# Nanobody interface changes against 2-succinyl-6-hydroxy-2,4-cyclohexadiene-1-carboxylate synthase

Target, 2-succinyl-6-hydroxy-2,4-cyclohexadiene-1-carboxylate synthase from Mycobacteriales: MTGQKPPLVLLHPFTSSGRIWDELVPLLSDHHTVYAPTGTGHRGGRTPQRRPVTTADLYDDAERWLDENNLDRPNLVGNSGGAGAAIELARRGRASSVCAISPAGFWSTSDGSAARVIRLVRLGGRVFRVMAPVAPLLLRTPLGRRLALRNFVCHGERLRPERAYALFFEDPLGCTIMNEVEPDEIQPLDPLPCPITLAWAQHARFVPAEPYGRIARDRLPGANWVDLPGTGHNAFIDAPQLVAKVILATTGAAS

Starting nanobody, numbered sequentially along the chain: QVQLVESGGGLVQAGDSLTLSCAASGRTFSIYSMGWFRQHPGKEREFVASILVSSGTTYYADSVKGRFTISRDDVKNMVYLQMNSLKPEDTAVYYCAAIQAVYSGGDANPYNYWGQGTQVTVSS

The predicted pose of the binder on its target:
């Protein structure tokens, strides 16, 4: 019976799937029962019950997933949009801790900054769809992987070609909700309902620490701040040992 | 969405080897983490082994480590349990299970899909 370990749920970034966490899971599973679900509308996830799918629908579905798995207040980790979901679940009283890795949503919907970000994400998605037929060729070499994936990770050359394709082409291509989900703004949260760490990748090209890390600290003033040196947006791919250490410190399971 | 059928059980002698198979139909295997559980008479199901979706990372109960090996073939939609150095205490009904998530735990509760089971009997 291994259900004695405290639960830890890993919430993937928008357009990805739970398999993006694979390198991290073995580093956490001695301390936690690890879950990495795939969200509604993503490759390998549930089909949406209705369209268009909103960010609120995704948060509600994440909470429903916790209920279905008898998880009241698990430890949460999220990256980018998944970090926004983790913070929202904490706001709802559904978290024992949060490690938010380069969270998306520390912008303003009133000044158009959120709309600019989602438009850029959607444009990037169209570019990836056009490149998908030639992507296996580009990913065949270490240099090709490093260059093609530079917006996501610092060390794409370390991924096997098939894994690089799976994570950065197959998963986004299987995301049926990419063009309908509108960005959400993470509201201030003070006092914090649980320990929260803001863990920011040094080279997070989609959600850079300036200005978004500064805004995050302003809106969550009780949160711990941790820099993740040498990492891109999906920091747990570049430095899984470093990220695991930060997570375990946040959950209280370290050492 | 997925249906699981175990096969390969039977009566063997202590020290023998046996391979259990689990065939999946319906949805493709490649979105599920897979596990093997077993149930001794009058007891609850207990974890034996699991293999994660995509990564192929495996987990084993302490009682079977070094003797049992789980593997998967996503082309054939098959999961296997190679059981070596069998002992009388391995006698149980063995169940194949699936969960649509990466799941590192050994609790049966999160698994949503279950086979009907196959009997393994190990005589001394």
């Amino acid at each position: 019976m291994t259900g004695q370990k405290p639960p830890l749920v890993l919430l993937h970034p928008f357009t990805s799937s739970g398999r993006i966490w694979d390198e991290l899971v073995p580093l956490l599973s001695d301390h936690h029962t690890v879950y990495a679900p795939t969200g509604t509308g993503h490759r390998g996830g549930r089909t949406p019950q209705r369209r268009p799918v909103t960010t609120a629908d995704l948060y509600d579905d994440a909470e429903r997933w916790l209920d279905e798995n008898n998880l009241d207040r698990p430890n949460l980790v999220g990256n980018s949009g998944g970090a926004g979901a983790a913070i929202e679940l904490a706001r709802r009283g559904r978290a024992s801790s949060v490690c938010a890795i380069s969270p998306a949503g520390f912008w303003s919907t009133s000044d158009g900054s959120a709309a600019r970000v989602i438009r850029l994400v959607r444009l990037g998605g169209r570019v990836f769809r056009v490149m998908a037929p030639v992507a296996p060729l580009l990913l065949r070499t270490p240099l090709g992987r490093r260059l093609a994936l530079r917006n996501f990770v610092c060390h794409g050359e370390r991924l096997r070609p098939e894994r690089a394709y799976a994570l950065f082409f197959e998963d986004p291509l299987g995301c049926t909700i990419m063009n309908e989900v509108e960005p959400d703004e993470i509201q201030p949260l003070d006092p914090l309902p649980c320990p929260i760490t803001l863990a920011w990748a040094q080279h997070a090209r989609f959600v850079p620490a300036e200005p978004y890390g500064r805004i995050a600290r302003d809106r969550l003033p009780g949160a711990n701040w941790v820099d993740l040196p040498g990492t891109g947006h999906n920091a747990f791919i570049d430095a899984p040992q470093l990220v695991a250490k930060v997570i375990l410190a946040t959950t209280g399971a370290a050492s | 969405q997925v249906q699981l059928v175990e096969s390969g059980g039977g009566l063997v002698q202590a020290g023998d080897s046996l391979t259990l198979s689990c065939a999946a139909s319906g949805r493709t295997f490649s979105i599920y983490s897979m596990g093997w559980f077993r149930q001794h008479p009058g007891k609850e199901r207990e974890f034996v082994a699991s293999i994660l979706v995509s990564s192929g990372t495996t987990y084993y109960a302490d009682s079977v480590k070094g003797r049992f090996t789980i593997s998967r073939d996503d082309v054939k939609n098959m999961v296997y349990l190679q059981m070596n150095s069998l002992k009388p205490e391995d006698t149980a009904v063995y169940y194949c299970a699936a969960i649509q998530a990466v799941y590192s735990g050994g609790d049966a509760n999160p698994y949503n899909y279950w086979g009907q089971g196959t009997q393994v009997t190990v005589s001394s």

All structures and binding outcomes described here are computed predictions, not measurements.

## CDR3 and CDR1

Round 1 makes the change A101→L in the binder's CDR3, which is predicted to impair binding. Neither the starting design nor the variant settles into a reliable position on the target, so no contact explains the cost of the larger side chain. The starting design remains the parent sequence.

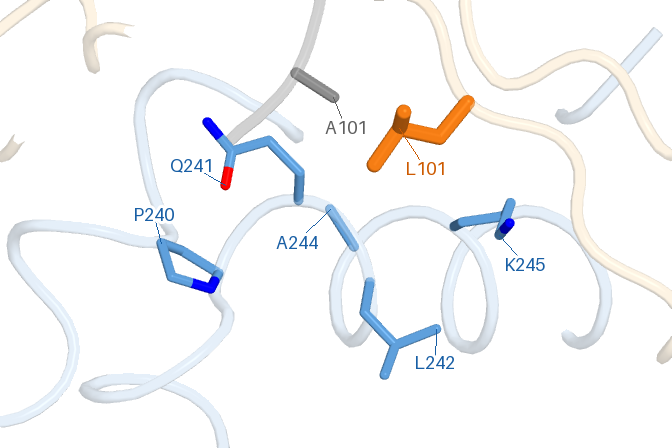
A101→L near target P240, Q241 and L242, with the old binder laid onto the new pose, the old side chain in gray, the new one in orange and target residues in blue. Only one of the repeated predictions is pictured each time, with dashes for its possible hydrogen bonds; some don't hold up in repeat predictions, and the text doesn't count them.

In round 2, Y103→W, also in CDR3, gives a predicted loss. The binding mode is still uncertain, leaving no structural account of why an indole fares worse than a phenol, and Y103 stays.

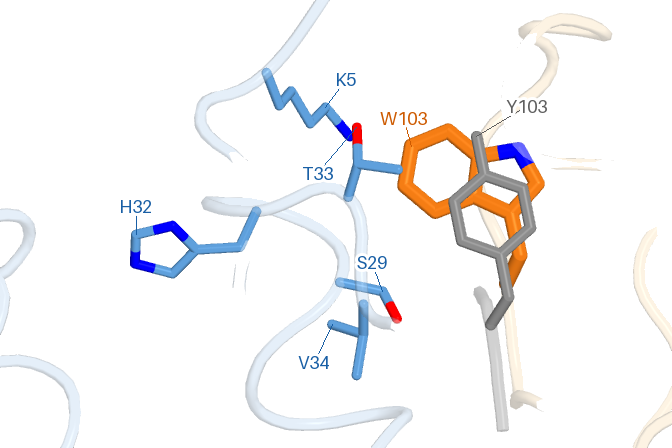
Y103→W near target H32, T33 and V34, with the old binder laid onto the new pose.

Round 3 introduces S33→T in CDR1, and predicted affinity increases greatly. The nanobody now adopts a defined pose, although its T33 makes no consistent contact with the target. The effect is presumably indirect: the β-branched threonine may steady the neighboring binding loops. This variant becomes the parent sequence.

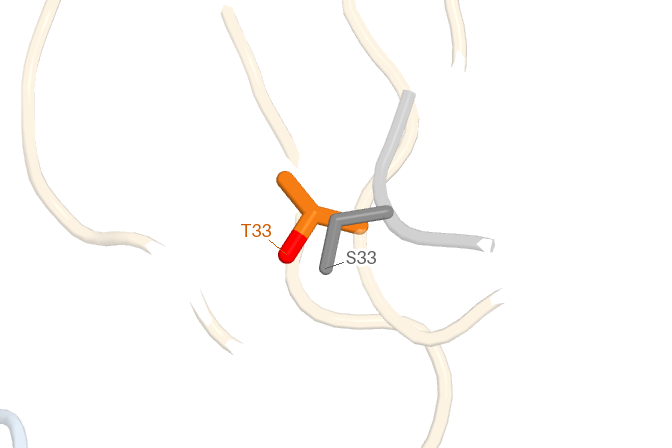
S33→T, with no target residue close enough to be drawn.

With F29→S in CDR1, round 4 brings a large predicted loss. The phenylalanine lies against R43 and G44 in a target loop, whereas serine only grazes R43. In this parent sequence, the ring's coverage of the loop appears to be useful, and F29 is retained.

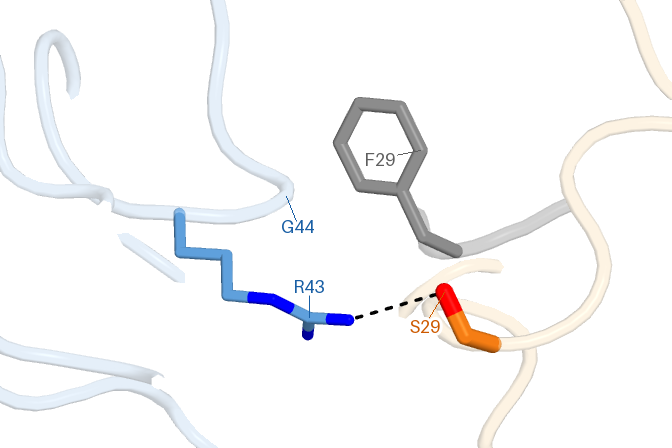
F29→S beside target R43 and G44.

## The target surface around A36, P37 and G44

In round 5, V102→W in CDR3 is predicted to be highly damaging. Valine rests against target V25 and A36, and its backbone hydrogen-bonds to that of A36. Tryptophan preserves these contacts, reaches target R19 and D22, and hydrogen-bonds to D22 and the G18 backbone. However, binder S55 loses its packing against D22. The indole may crowd a helix that CDR2 also uses, so that its extra contacts bring no net benefit. The change is discarded.

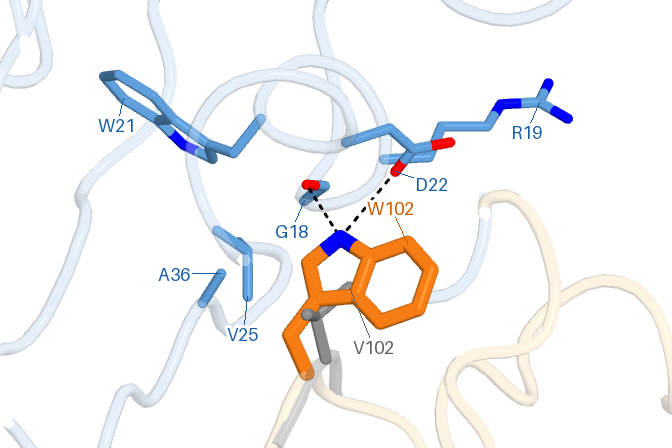
V102→W among target G18, R19, D22, V25 and A36.

Round 6 places V102→F at the same position, and predicted affinity is again much lower. The valine's contacts with target V25 and A36 give way to an uncertain binding mode. Taken together, the two aromatic variants suggest that this site suits a compact hydrophobic side chain, and V102 stays.

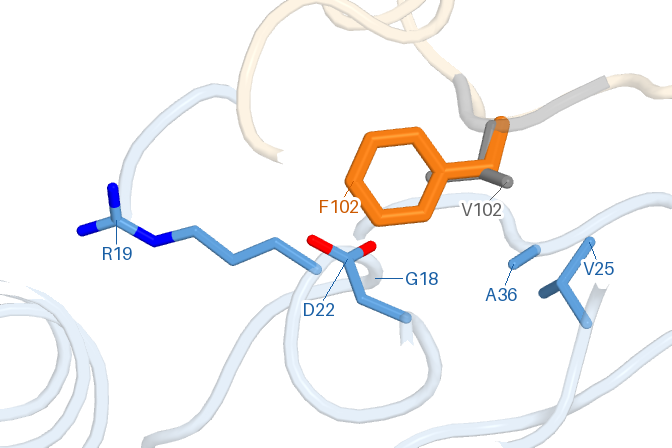
V102→F near target D22, V25 and A36.

A101→G, in round 7, is predicted to impair binding severely. The alanine methyl sits against target P37, while glycine merely brushes A36. Binder Q100 gains packing and a hydrogen bond at target G44, but binder F29 loses its contact with R43 and G44, and binder S30 loses G44. Removing the methyl and making the backbone more flexible may shift how both CDR3 and CDR1 sit. Alanine is kept.

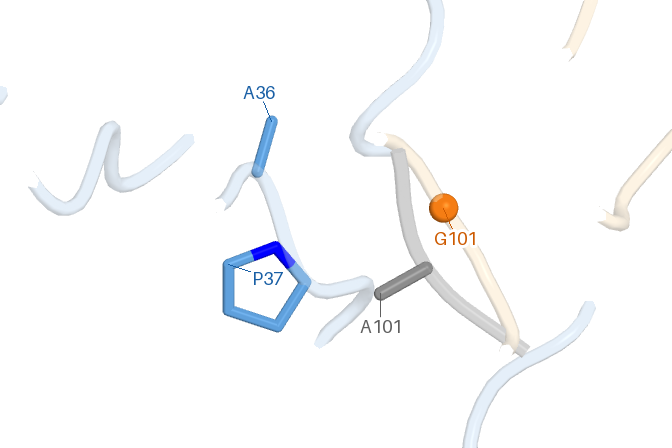
A101→G beside target A36 and P37.

Round 8 tests S30→A in CDR1, which is predicted to be tolerated, with essentially no change in binding. Both residues lie against target G44, suggesting that the serine hydroxyl contributes little to this contact. With no advantage to the variant, the parent sequence keeps S30.

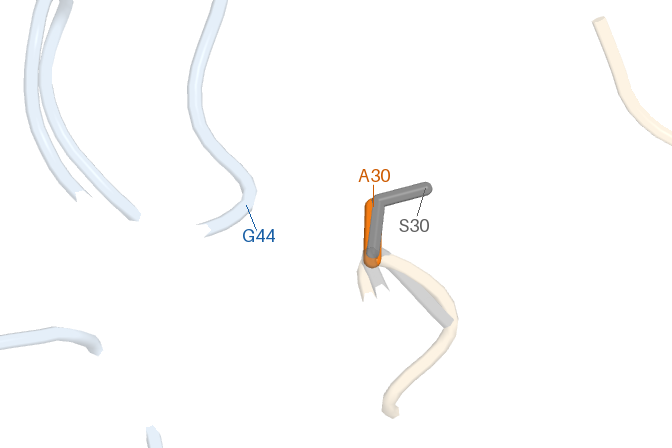
S30→A beside target G44.

## Positions across the three CDRs

Round 9 combines F29→S + A101→V + S104→L, and predicted affinity decreases sharply. The variant has no dependable pose. In the parent sequence, F29 covers target R43 and G44, A101 meets P37, and S104 in CDR3 lies against the target strand at V34. That serine hydrogen-bonds to the V34 backbone through both its own backbone and its side chain, and leucine cannot supply the side-chain bond. F29→S is already unfavorable alone in this background, so the cost of the CDR3 changes cannot be separated out. None is carried forward.

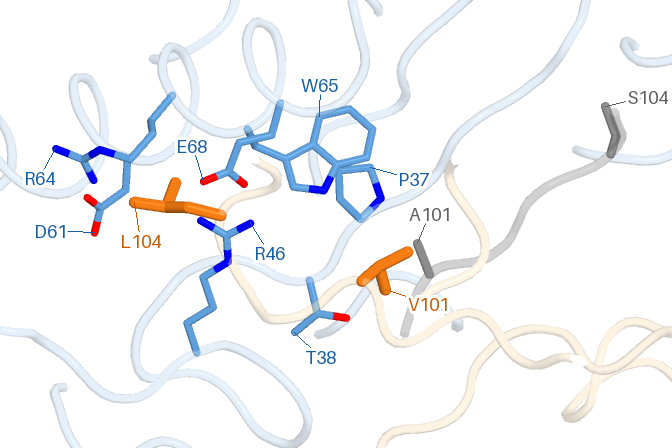
S104→L and A101→V near target P37, T38 and W65, with the variant laid onto the earlier design's pose.

For Y59→T + V102→W + S104→F, round 10 returns a large predicted loss. Again the model cannot place the nanobody with confidence. The changes remove the CDR2 tyrosine that rests on target S29, enlarge the residue facing V25 and A36, and take away the hydroxyl that bonds to V34. V102→W could account for the loss on its own, so the round says little about the other two positions. The parent sequence is unchanged.

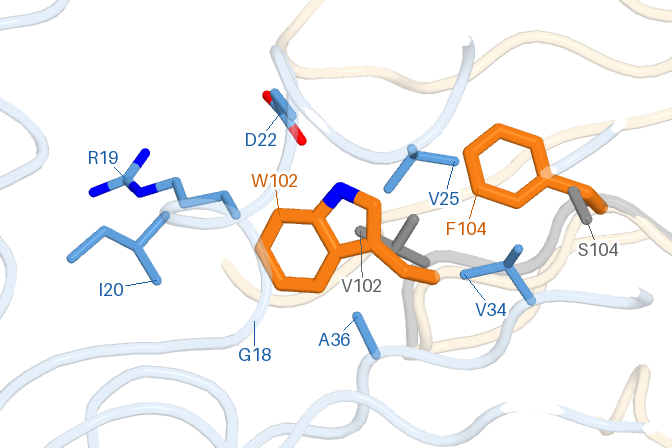
V102→W and S104→F near target D22, V25, V34 and A36, with the variant laid onto the earlier design's pose.

In round 11, R27→L + F29→W + S54→Y is predicted to be strongly damaging. In CDR1, R27 lightly touches target G45 and leucine has no stable partner, while tryptophan covers R43 and G44 as phenylalanine does. In CDR2, S54 hydrogen-bonds to target D22, whereas tyrosine packs against and hydrogen-bonds to R19. Binder T57 also comes to rest on target P26. These exchanges do not clearly explain so large a loss or single out one change, and all three are dropped.

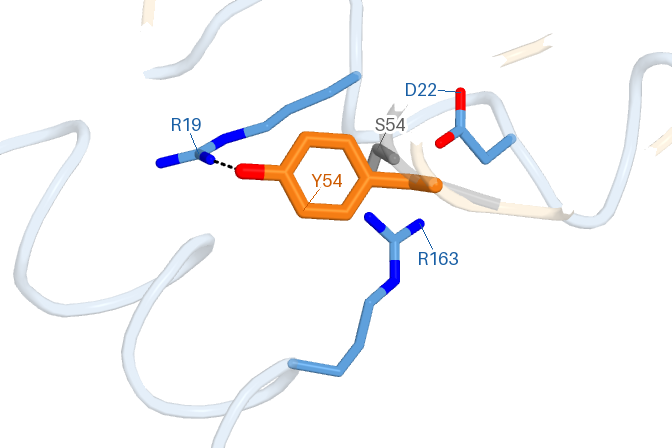
S54→Y among target R19, D22 and R163.

## The target's D22–P26 helix and R43–G44 loop

Round 12 makes the change T57→I in CDR2, for a large predicted gain. Threonine only skims target P26, while isoleucine packs against it. Replacing a hydroxyl with hydrocarbon while keeping the β-branch plausibly gives a better match to the nonpolar proline ring.

The surrounding contacts also adjust. Binder L52 now meets target D22, S54 switches its hydrogen bond from D22 to target R163, and the F29 backbone bonds to target R43, while V102 loses contact with target V25. The gain may therefore reflect a broader reseating of the nanobody. This variant becomes the parent sequence.

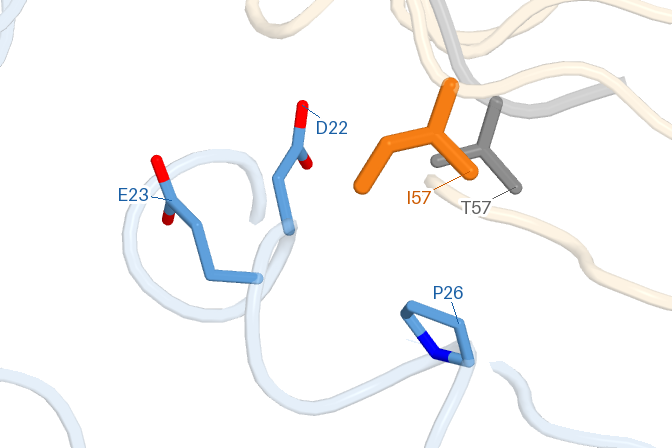
T57→I beside target D22, E23 and P26.

In round 13, F29→S + Q100→T + P110→V is predicted to be advantageous. Binder S29 gives up the phenylalanine's packing and backbone hydrogen bond, retaining only slight contact with target R43 and G44. In CDR3, neither Q100 nor T100 engages the target consistently, and the packing of P110 on target Y35 becomes a glancing contact of valine with Y35 and N69.

The new interactions arise in CDR2, where I57 extends its packing to target D22 and Y59 hydrogen-bonds to the target's S29. These may offset the lighter contacts elsewhere, but no individual change can be credited. The contrast with round 4 shows that the need for F29 depends on the rest of the sequence. All three changes enter the parent sequence.

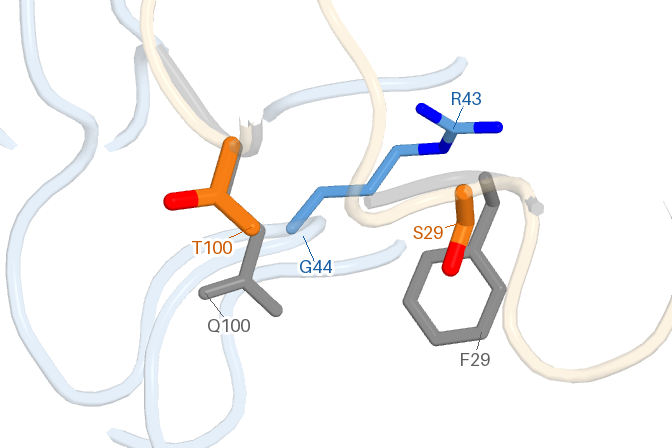
F29→S and Q100→T, with target R43 and G44.

S55→K in CDR2, the change in round 14, makes predicted affinity much lower. Serine packs against and hydrogen-bonds to target D22, and its backbone bonds to both D22 and R160. The lysine variant has no well-defined pose. Although lysine could in principle pair with D22, it is probably too long for this close fit, and it would bring positive charge near target R160 and R163. S55 is retained.

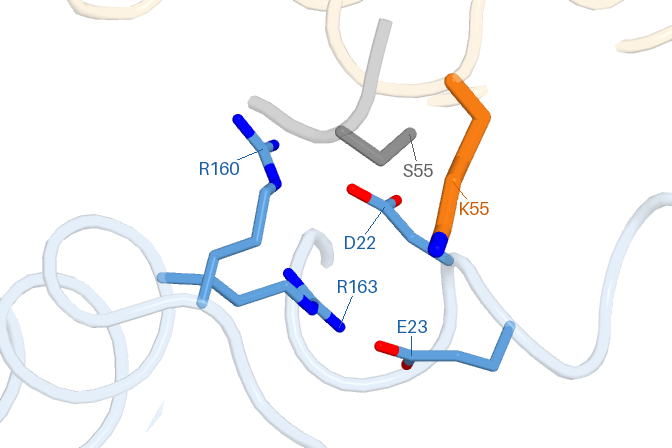
S55→K near target D22, E23, R160 and R163.

Round 15 changes the adjacent residue, S54→N, and predicted affinity decreases. Both side chains pack against target R19 and hydrogen-bond to R163, so the contacts do not explain the difference. The larger amide may simply fit less comfortably between the arginines. Serine stays.

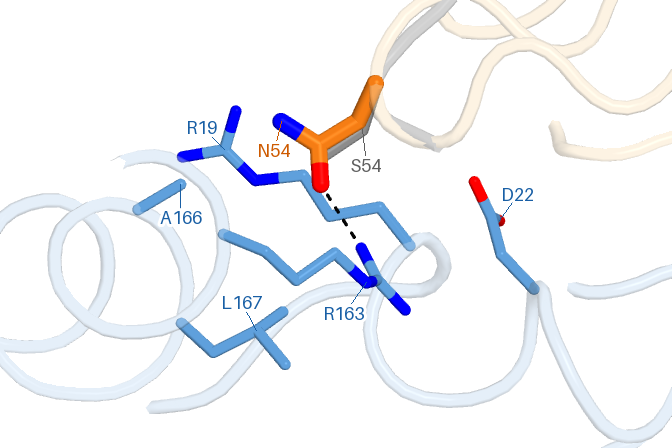
S54→N near target R19, D22 and R163.

In round 16, S29→N in the binder's CDR1 leaves predicted affinity about the same. Serine lightly touches target R43 and G44, while the asparagine variant forms a backbone hydrogen bond to R43. That bond brings no evident benefit, and the parent sequence keeps serine.

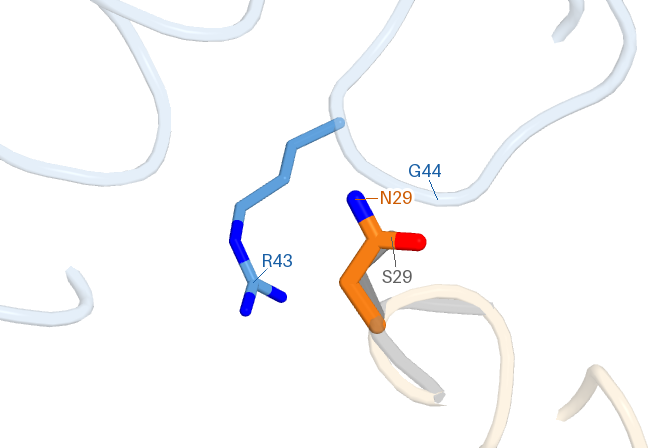
Binder S29→N beside target R43 and G44.

## The complete interface

The best design overall comes from round 13 and carries F29→S + S33→T + T57→I + Q100→T + P110→V. Its predicted binding is far better than that of the starting design, and its interface is modelled with confidence.

Its sequence is: QVQLVESGGGLVQAGDSLTLSCAASGRTSSIYTMGWFRQHPGKEREFVASILVSSGITYYADSVKGRFTISRDDVKNMVYLQMNSLKPEDTAVYYCAAITAVYSGGDANVYNYWGQGTQVTVSS

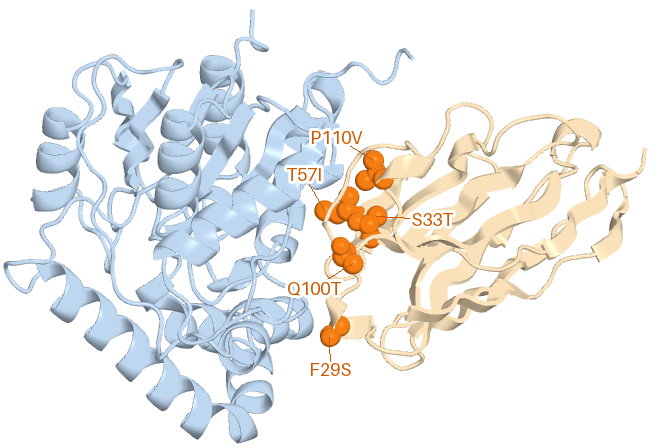
The final complex, with the target in pale blue, the binder in pale orange and side chains that differ from the start as orange spheres.

## What the predictions favor

Along the target's T33–P37 segment, the predictions favor close backbone pairing by CDR3, with binder V102 bonded to A36 and S104 to V34. Alanine at 101 suits target P37, compact valine suits 102, and Y103 lies over target T33 and Y35. Glycine at 101 and aromatic rings at 102 are best avoided. The hydroxyl of S104 bonds to the strand, though bulky replacements there fare poorly only in combinations that leave their own cost uncertain.

At the target's helices, the predictions favor small hydroxyl-bearing residues at binder positions 54 and 55, within hydrogen-bonding reach of R163 and D22, and disfavor asparagine at 54 and lysine at 55. Hydrophobic L52 and I57 cover target D22 and P26, and Y59 offers a ring and a hydrogen bond to target S29. Added positive charge warrants caution here, since framework R72 already lies close to target R160.

In CDR1, binder R27 hydrogen-bonds to the backbone of target G44 and G45, and Y32 packs against S17, R19 and T38 while bonding to the R43 backbone. Position 30 accepts serine or alanine, and position 29 accepts serine or asparagine in the best design's background. Threonine is strongly favored over serine at binder position 33 despite making no steady contact. Overall, the predictions favor a close fit that preserves the backbone pairing and the CDR2 contacts around D22, and extra contacts from a larger side chain are not in themselves a sign of improvement.